# Side-chain swaps in an antibody Fv against Q58766

The target is the protein with UniProt accession Q58766: MIIMYAIGIGDNKEEVLKAYEKLKEEGIEVELIDNPKLLVDKLLDGEIDGAVRGSLSSSKVILYLRERIGKFYRASILKNPFTNGIFLLSPVGIDDISEDKNERIKDKIRIIEFASNFLKNYNIKAKVAVLSGGRLGDLGRNKVVDETIYEAEEIVEHFKGNVDIIHNGILIEEYLKDGYNIIIAVDGITGNLIFRCLGLICKIPGYGAVILSDKNVNFIDTSRNANWERYYNAIKFLIGGDFG

The starting Fv, with heavy (HC) and light (LC) chains each numbered sequentially: VH: QVQLVQSGSELKKPGASVKVSCKASGYTFTSYGMNWVRQAPGQGLEWMGWINTKTGNPTYAQGFTGRFVFSLDTSVSTAYLQISSLKAEDTAVYYCARHYDWGYFDYWGQGTLVTVSS VL: DIQLTQSPSFLSASVGDRVTITCRASQGISRYLAWYQQKPGKAPKLLIYAASTLQSGVPSRFSGSGSGTEFTLTISSLQPEDFATYYCQQLYDYPTFGGGTKVEIK

Structure prediction before any mutation:
């Protein structure tokens, strides 16, 4: 059975084709698929081993993926600026987790479980850090900040003894220095803002957004308007976790 | 290496004022907050509040919002506790303690005994 | 304010004894609890933070456990230098201290 990957091709054809040609030069077989449903069906039915959305419509691909596998979360894959590894940042969709307190905690627990399983497929041991809105010494200063701290501590307690997991407040830079590779943002807004700062402004290398689900979907979401390097790097990541 | 050195003991009469100093060394003074803790003779520890050494903004525990003032001189890495209108019940040892990022008090000054007696 | 109740308030023990001190919080405080040792005439010294993490330079005979509302400090084999007063402190909200536990010889 031949290992096969696919890139979605819609708008932005020139950049997708440039990535395809570079992969071909390296001896990597990739199918270009211009149909959103076909891309998803081939992946979920096992006809291809991994898929990148490429320049296909996000709404069409993501909607159909949700129809096939149900609720899922998204995590950005970023290079750790202090180590030679990567980290997953989640949630990164502004609407990925519930506004309701109890459901929000359940969402974050699911993200941790799915992200840990995702890393396991690349032989990467999960080290989880849960962010909150403040330092532990900030308790009592702001009700919203206090709530984020309490929620982070509840999540850590849920995993006690079963996952390498910590909460030490808002200090993402310390977590990254210590090699934590699953970073749980306070909510989708904070995760998205962190991604935009690190990936888009500071230009930390990124490999797209993975789908976190109980189905173990080998799929990377990329911007419709990405440069060819983003599509190329997404495929390289799917093949063997090549982080550059 | 981290060291907090407080000013010497004070003997005061009721109604006077006192200013206790706490000089820090061995670390970047403005990177850690400074707590003040009171211990009356034979009693336990009582948190009085803390001061943000970067902004100078104090926070006072309930019961310490009147006669007690925290201040800083960052040019000499020193925190101050001033107590005005001293009362006999202010007789205590006063400690400064460094505020580690997670709120634990990792280093303490040696304490300053303030005795208020007529 | 979160109240911390230590027990016992006073304890008489011999060198070599296993000593256990408890601290109970008036509400859940997760793992945000520290233990301090204070000898007469001296400043308190941090022993344990985050309920169970030993501060650097503290002998391994000291250990801490608990979360939520119930916490313990254990000295596995009491040494002469361990006769002191021990305080718990919560850091979940504005800091408060327990009333202390004085450990004395016999």

All structures and binding effects here are predicted by computation, not measured in a laboratory.

## HC p.Tyr100Phe + LC p.Ala50Asp + LC p.Asp93Ser

These swaps remove a hydroxyl from CDR-H3, add an acid to CDR-L2 and take one from CDR-L3. The starting Fv has no reliable placement on the target, so the old residues have no assignable contacts. Computationally, the variant binds as poorly as the start, which remains the best design so far.

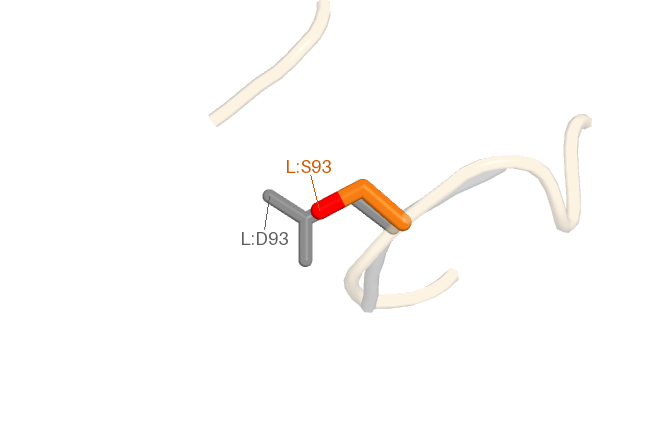
LC p.Asp93Ser, with the old binder laid onto the new pose, the old side chain gray and the new orange; target residues, otherwise blue, are too distant to appear. Dashes in these pictures mark polar contacts in a single prediction; some don't hold up in repeat predictions, and the text doesn't count them.

## HC p.Lys54Arg + HC p.Asn57Asp

In CDR-H2, one base replaces another and an amide becomes an acid. The predicted outcome against the start is a wash. The pose remains uncertain, and neither swap is kept.

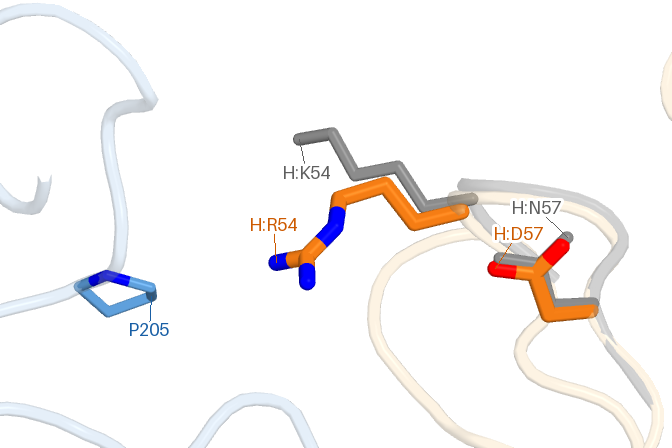
HC p.Lys54Arg + HC p.Asn57Asp near target Pro205, with the old binder overlaid on the new pose.

## HC p.Lys54Arg + HC p.Asn57Asp + HC p.Asp101Asn

The same pair now comes with a swap that neutralizes an acid in CDR-H3. In the model, this variant seems to bind about as weakly as the start. It finds no convincing placement and is dropped.

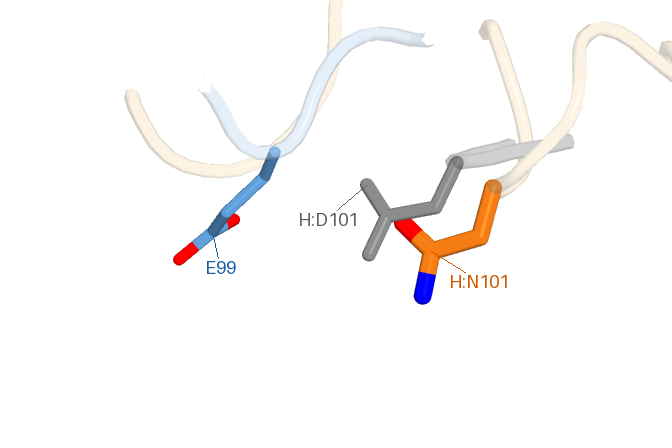
HC p.Asp101Asn near target Glu99, with the old binder overlaid on the new pose.

## HC p.Ser31Asp + HC p.Asn57Asp + LC p.Asp93Ser

CDR-H1 and CDR-H2 each gain an acid, while CDR-L3 loses one. Here is the call: predicted binding is flat. There is still no dependable interface, and the start stays.

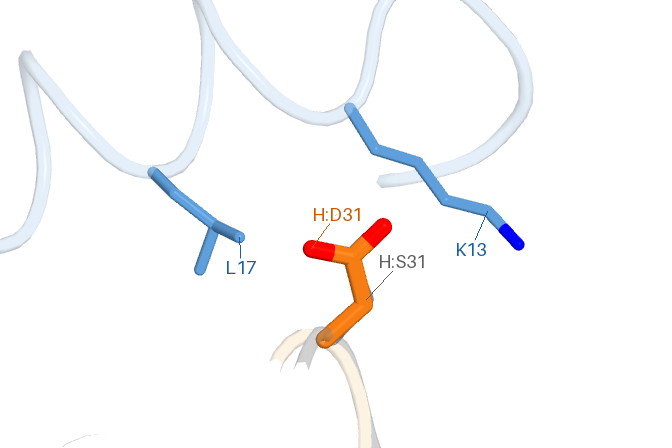
HC p.Ser31Asp near target Lys13 and Leu17, with the old binder overlaid on the new pose.

## HC p.Ser31Asp

The CDR-H1 acid now appears alone. Relative to the start, poor predicted binding persists unchanged. This charge by itself does not settle the pose and is not kept.

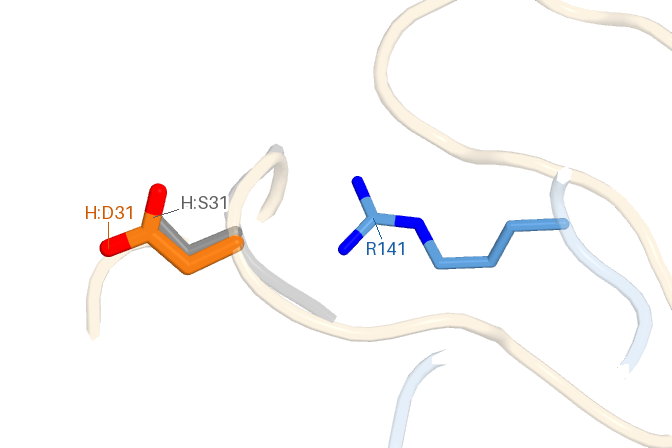
HC p.Ser31Asp near target Arg141, with the old binder overlaid on the new pose.

## HC p.Lys54Arg + HC p.Asn57Asp + HC p.Asp101Asn + LC p.Leu91Phe + LC p.Tyr94Trp

The earlier HC trio returns with two larger, aromatic side chains in CDR-L3. Computationally, this binder compares far more favorably than the start and becomes the best design so far.

A defined pose emerges. HC Arg54 and HC Asp57 form salt bridges with target Glu113 and Lys120, respectively. HC Asn101 rests against target Lys160 and hydrogen-bonds to the backbone of target Ile165. Target Lys125 makes a backbone hydrogen bond with LC Phe91 and lies against LC Trp94.

Since the trio alone does not help, the LC pair makes the difference on this background. Plausibly, the broad indole of tryptophan suits the long hydrocarbon stem of lysine.

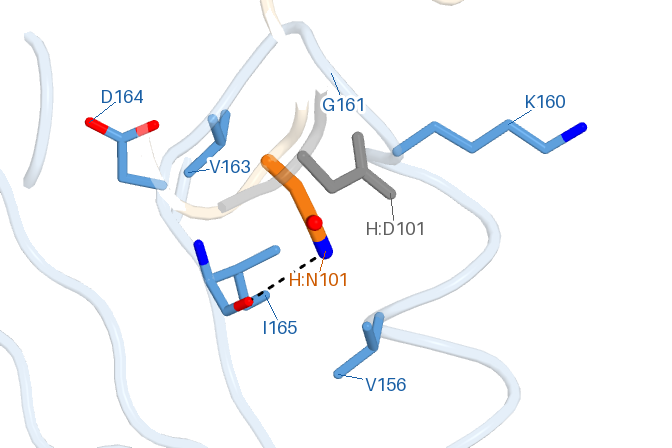
HC p.Asp101Asn near target Lys160, Gly161, Asp164 and Ile165, with the old binder overlaid on the new pose.

## LC p.Arg31Val + LC p.Asp93Gln

LC Arg31 in CDR-L1 grazes target Ile166, and LC Asp93 hydrogen-bonds through its backbone to target Lys125. Against the best design so far, the predicted outcome is a loss, and both swaps are dropped.

LC Gln93 keeps the backbone bond, but LC Val31 makes no lasting contact. Nearby, LC Tyr32 loses target Asp178 and Tyr180, and LC Tyr92 loses target Lys127. This loosening probably outweighs a new bond from HC Asn52 to target Asn162.

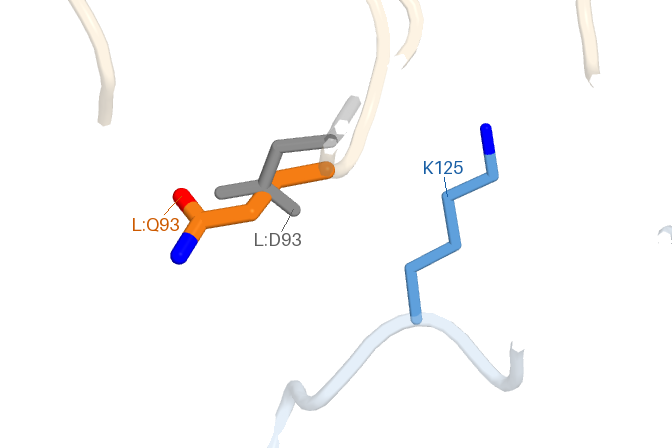
LC p.Asp93Gln beside target Lys125.

## LC p.Gln55Tyr + LC p.Phe91Leu + LC p.Asp93Ser

LC Gln55 in CDR-L2 has no stable target partner, while LC Phe91 and Asp93 both bond to target Lys125 through their backbones. The variant seems to bind less strongly than the best design so far, though this prediction is uncertain. It is not kept.

LC Tyr55 also lacks a partner, LC Leu91 retains its bond, and LC Ser93 only brushes target Lys125. LC Trp94 gains a hydrogen bond to target Asn123, but those from LC Tyr32 to target Asp178 and LC Tyr92 to target Lys127 disappear, which may explain a decline.

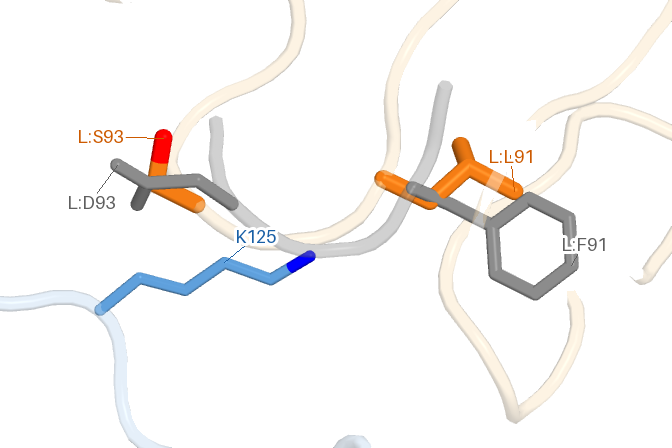
LC p.Phe91Leu + LC p.Asp93Ser beside target Lys125.

## HC p.Gly103Ala + LC p.Phe91Leu + LC p.Asp93Ser

The same CDR-L3 swaps now accompany an added methyl at HC Gly103, a CDR-H3 residue that skims target Asp164. Here is the call: predicted binding is up, making this the best design so far.

HC Ala103 has no persistent contact, and LC Leu91 and Ser93 both keep their backbone bonds to target Lys125. Target Gly161 trades HC residues 31–33 for HC Tyr100 and Asn101, while HC His99 bonds to the backbone of target Asn162.

Alanine may help by restricting the shape of CDR-H3, but the previous variant also differs at LC 55, so the credit is uncertain. LC Phe91 is evidently dispensable here.

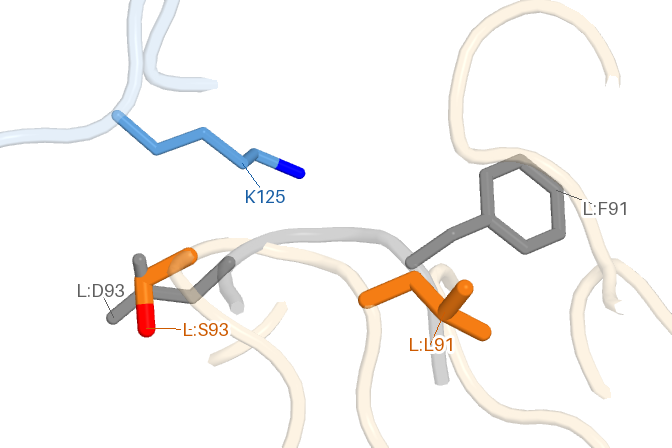
LC p.Phe91Leu + LC p.Asp93Ser with target Lys125.

## HC p.Asn101Gln + HC p.Ala103Ser

HC Asn101 holds the backbone of target Gly161 with both its backbone and its side chain, while HC Ala103 has no regular partner. Relative to the best design so far, predicted binding deteriorates, and the swaps are discarded.

HC Gln101 keeps only the backbone-to-backbone bond, and HC Ser103 adds no contact. LC Ser93 loses its bond to target Lys125, although HC Trp102 gains packing against target Val163. Glutamine's extra methylene may push the amide out of position, but its effect is not isolated.

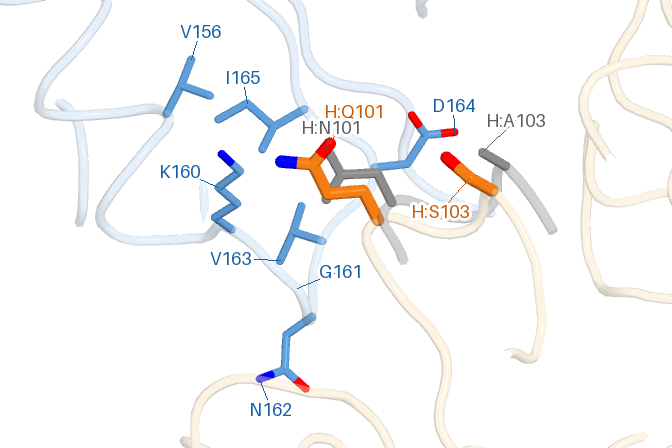
HC p.Asn101Gln + HC p.Ala103Ser near target Val156 and Lys160 through Ile165.

## HC p.Ser31Asp + HC p.Tyr100Phe + HC p.Ala103Glu + LC p.Arg31Ser + LC p.Ala50Lys

HC Ser31 lightly touches target Lys160 through Asn162, and HC Tyr100 lies against target Lys160 and Gly161. LC Arg31 by now forms a salt bridge with target Asp178, and neither alanine engages the target. Computationally, the variant compares favorably with the best design so far and replaces it.

HC Asp31 packs against target Lys160, and HC Phe100 stays on target Gly161. HC Glu103, LC Ser31 and LC Lys50 make no consistent contacts. LC Tyr32 gains packing with target Lys127, while the LC 31 salt bridge and the LC Ser93 bond to target Lys125 vanish. An acid beside target Lys160 plausibly helps now that the pose is defined, but the five swaps cannot be separated.

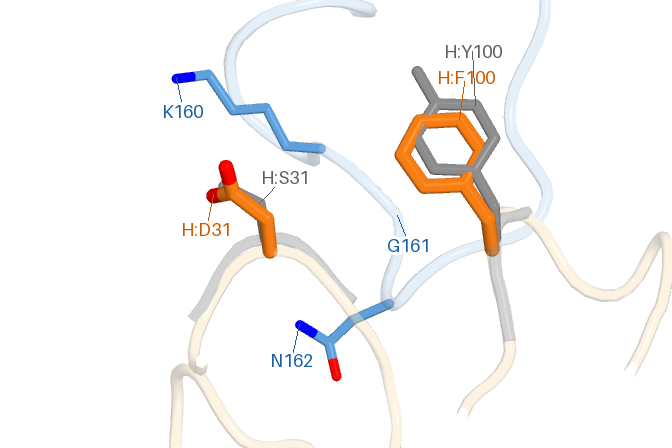
HC p.Ser31Asp + HC p.Tyr100Phe near target Lys160, Gly161 and Asn162.

## HC p.Trp50Thr + HC p.Asp57Glu + LC p.Trp94Glu

In CDR-H2, HC Trp50 leans on target Asn162 and HC Asp57 pairs with target Lys120. LC Trp94 covers the target loop from Asn123 to Lys125 and hydrogen-bonds to Asn123. The predicted outcome is a large loss, so the best design so far stands.

No trustworthy pose remains. Glutamate probably cannot replace the indole's broad surface, and a longer acid at HC 57 may misalign the salt bridge.

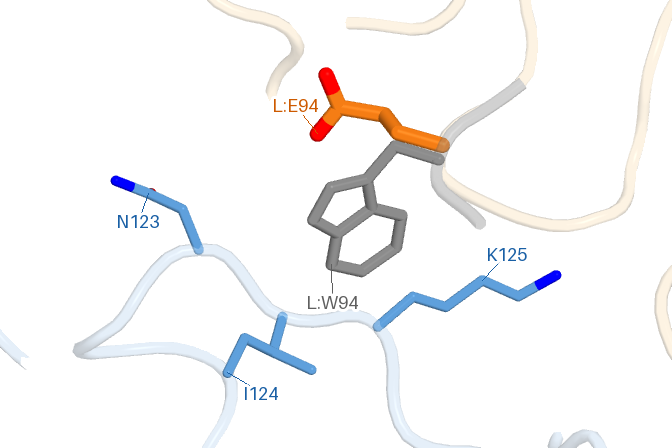
LC p.Trp94Glu near target Asn123, Ile124 and Lys125.

## HC p.Trp50Asn

Only the ring resting on target Asn162 changes, becoming a small amide. In the model, this variant seems to bind about as strongly as the best design so far, and it is not adopted.

HC Asn50 loses that contact, while LC Tyr32 gains packing against target Asp178. The ring appears optional. That points toward HC 57 or LC 94 for the preceding collapse, although threonine at HC 50 could behave differently from asparagine.

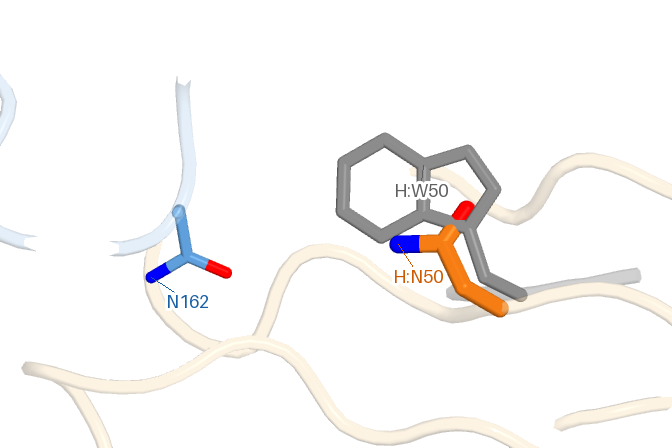
HC p.Trp50Asn beside target Asn162.

## HC p.Asp31Glu + HC p.Phe100Tyr

HC Asp31, against target Lys160, lengthens by a methylene, and HC Phe100, against target Gly161, regains its hydroxyl. The call is that predicted binding is flat, and neither swap is kept.

HC Glu31 only grazes target Lys160 through Asn162, whereas HC Tyr100 contacts both Lys160 and Gly161. Packing gained at one position may offset packing lost at the other.

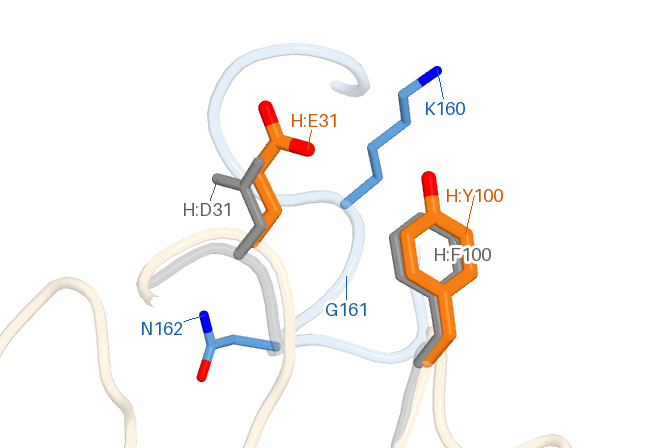
HC p.Asp31Glu + HC p.Phe100Tyr near target Lys160, Gly161 and Asn162.

## The best design and what the target favors

The best design overall is predicted to bind far better than the start, with a confidently modelled interface. It carries HC p.Ser31Asp + p.Lys54Arg + p.Asn57Asp + p.Tyr100Phe + p.Asp101Asn + p.Gly103Glu and LC p.Arg31Ser + p.Ala50Lys + p.Asp93Ser + p.Tyr94Trp.

Its sequence: VH: QVQLVQSGSELKKPGASVKVSCKASGYTFTDYGMNWVRQAPGQGLEWMGWINTRTGDPTYAQGFTGRFVFSLDTSVSTAYLQISSLKAEDTAVYYCARHFNWEYFDYWGQGTLVTVSS VL: DIQLTQSPSFLSASVGDRVTITCRASQGISSYLAWYQQKPGKAPKLLIYKASTLQSGVPSRFSGSGSGTEFTLTISSLQPEDFATYYCQQLYSWPTFGGGTKVEIK

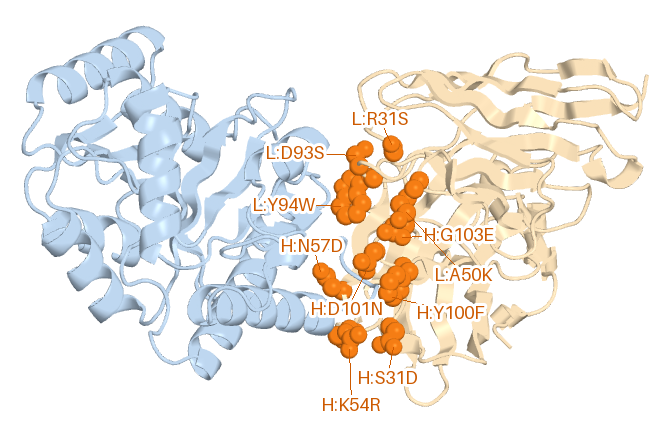
The final complex, with the target pale blue, the binder pale orange and side chains that differ from the start as orange spheres.

The predictions favor a broad, hydrogen-bonding aromatic, LC Trp94, over the target's Asn123–Lys125 loop, and a short acid, HC Asp57, facing the target's helical Lys120.

The target's Lys160–Asp164 loop offers exposed backbone, met by hydrogen bonds from HC Arg54, His99, Asn101 and Trp102, while HC Thr30 and Thr53 bond to target Asn162. Beside this loop, the predictions accept an acid at HC 31 with an aromatic at HC 100, either aspartate with phenylalanine or glutamate with tyrosine. At the LC edge, they favor hydroxyl-bearing residues: LC Tyr32 meets target Lys127 and Tyr180, and LC Ser30 meets target Asp178.

HC 50 need not be bulky, and LC 91, which binds through its backbone, tolerates leucine or phenylalanine. The predictions disfavor combinations that make LC 94 acidic, lengthen HC 57 or HC 101, or loosen LC Tyr32 and Tyr92, though none of these changes is tested alone.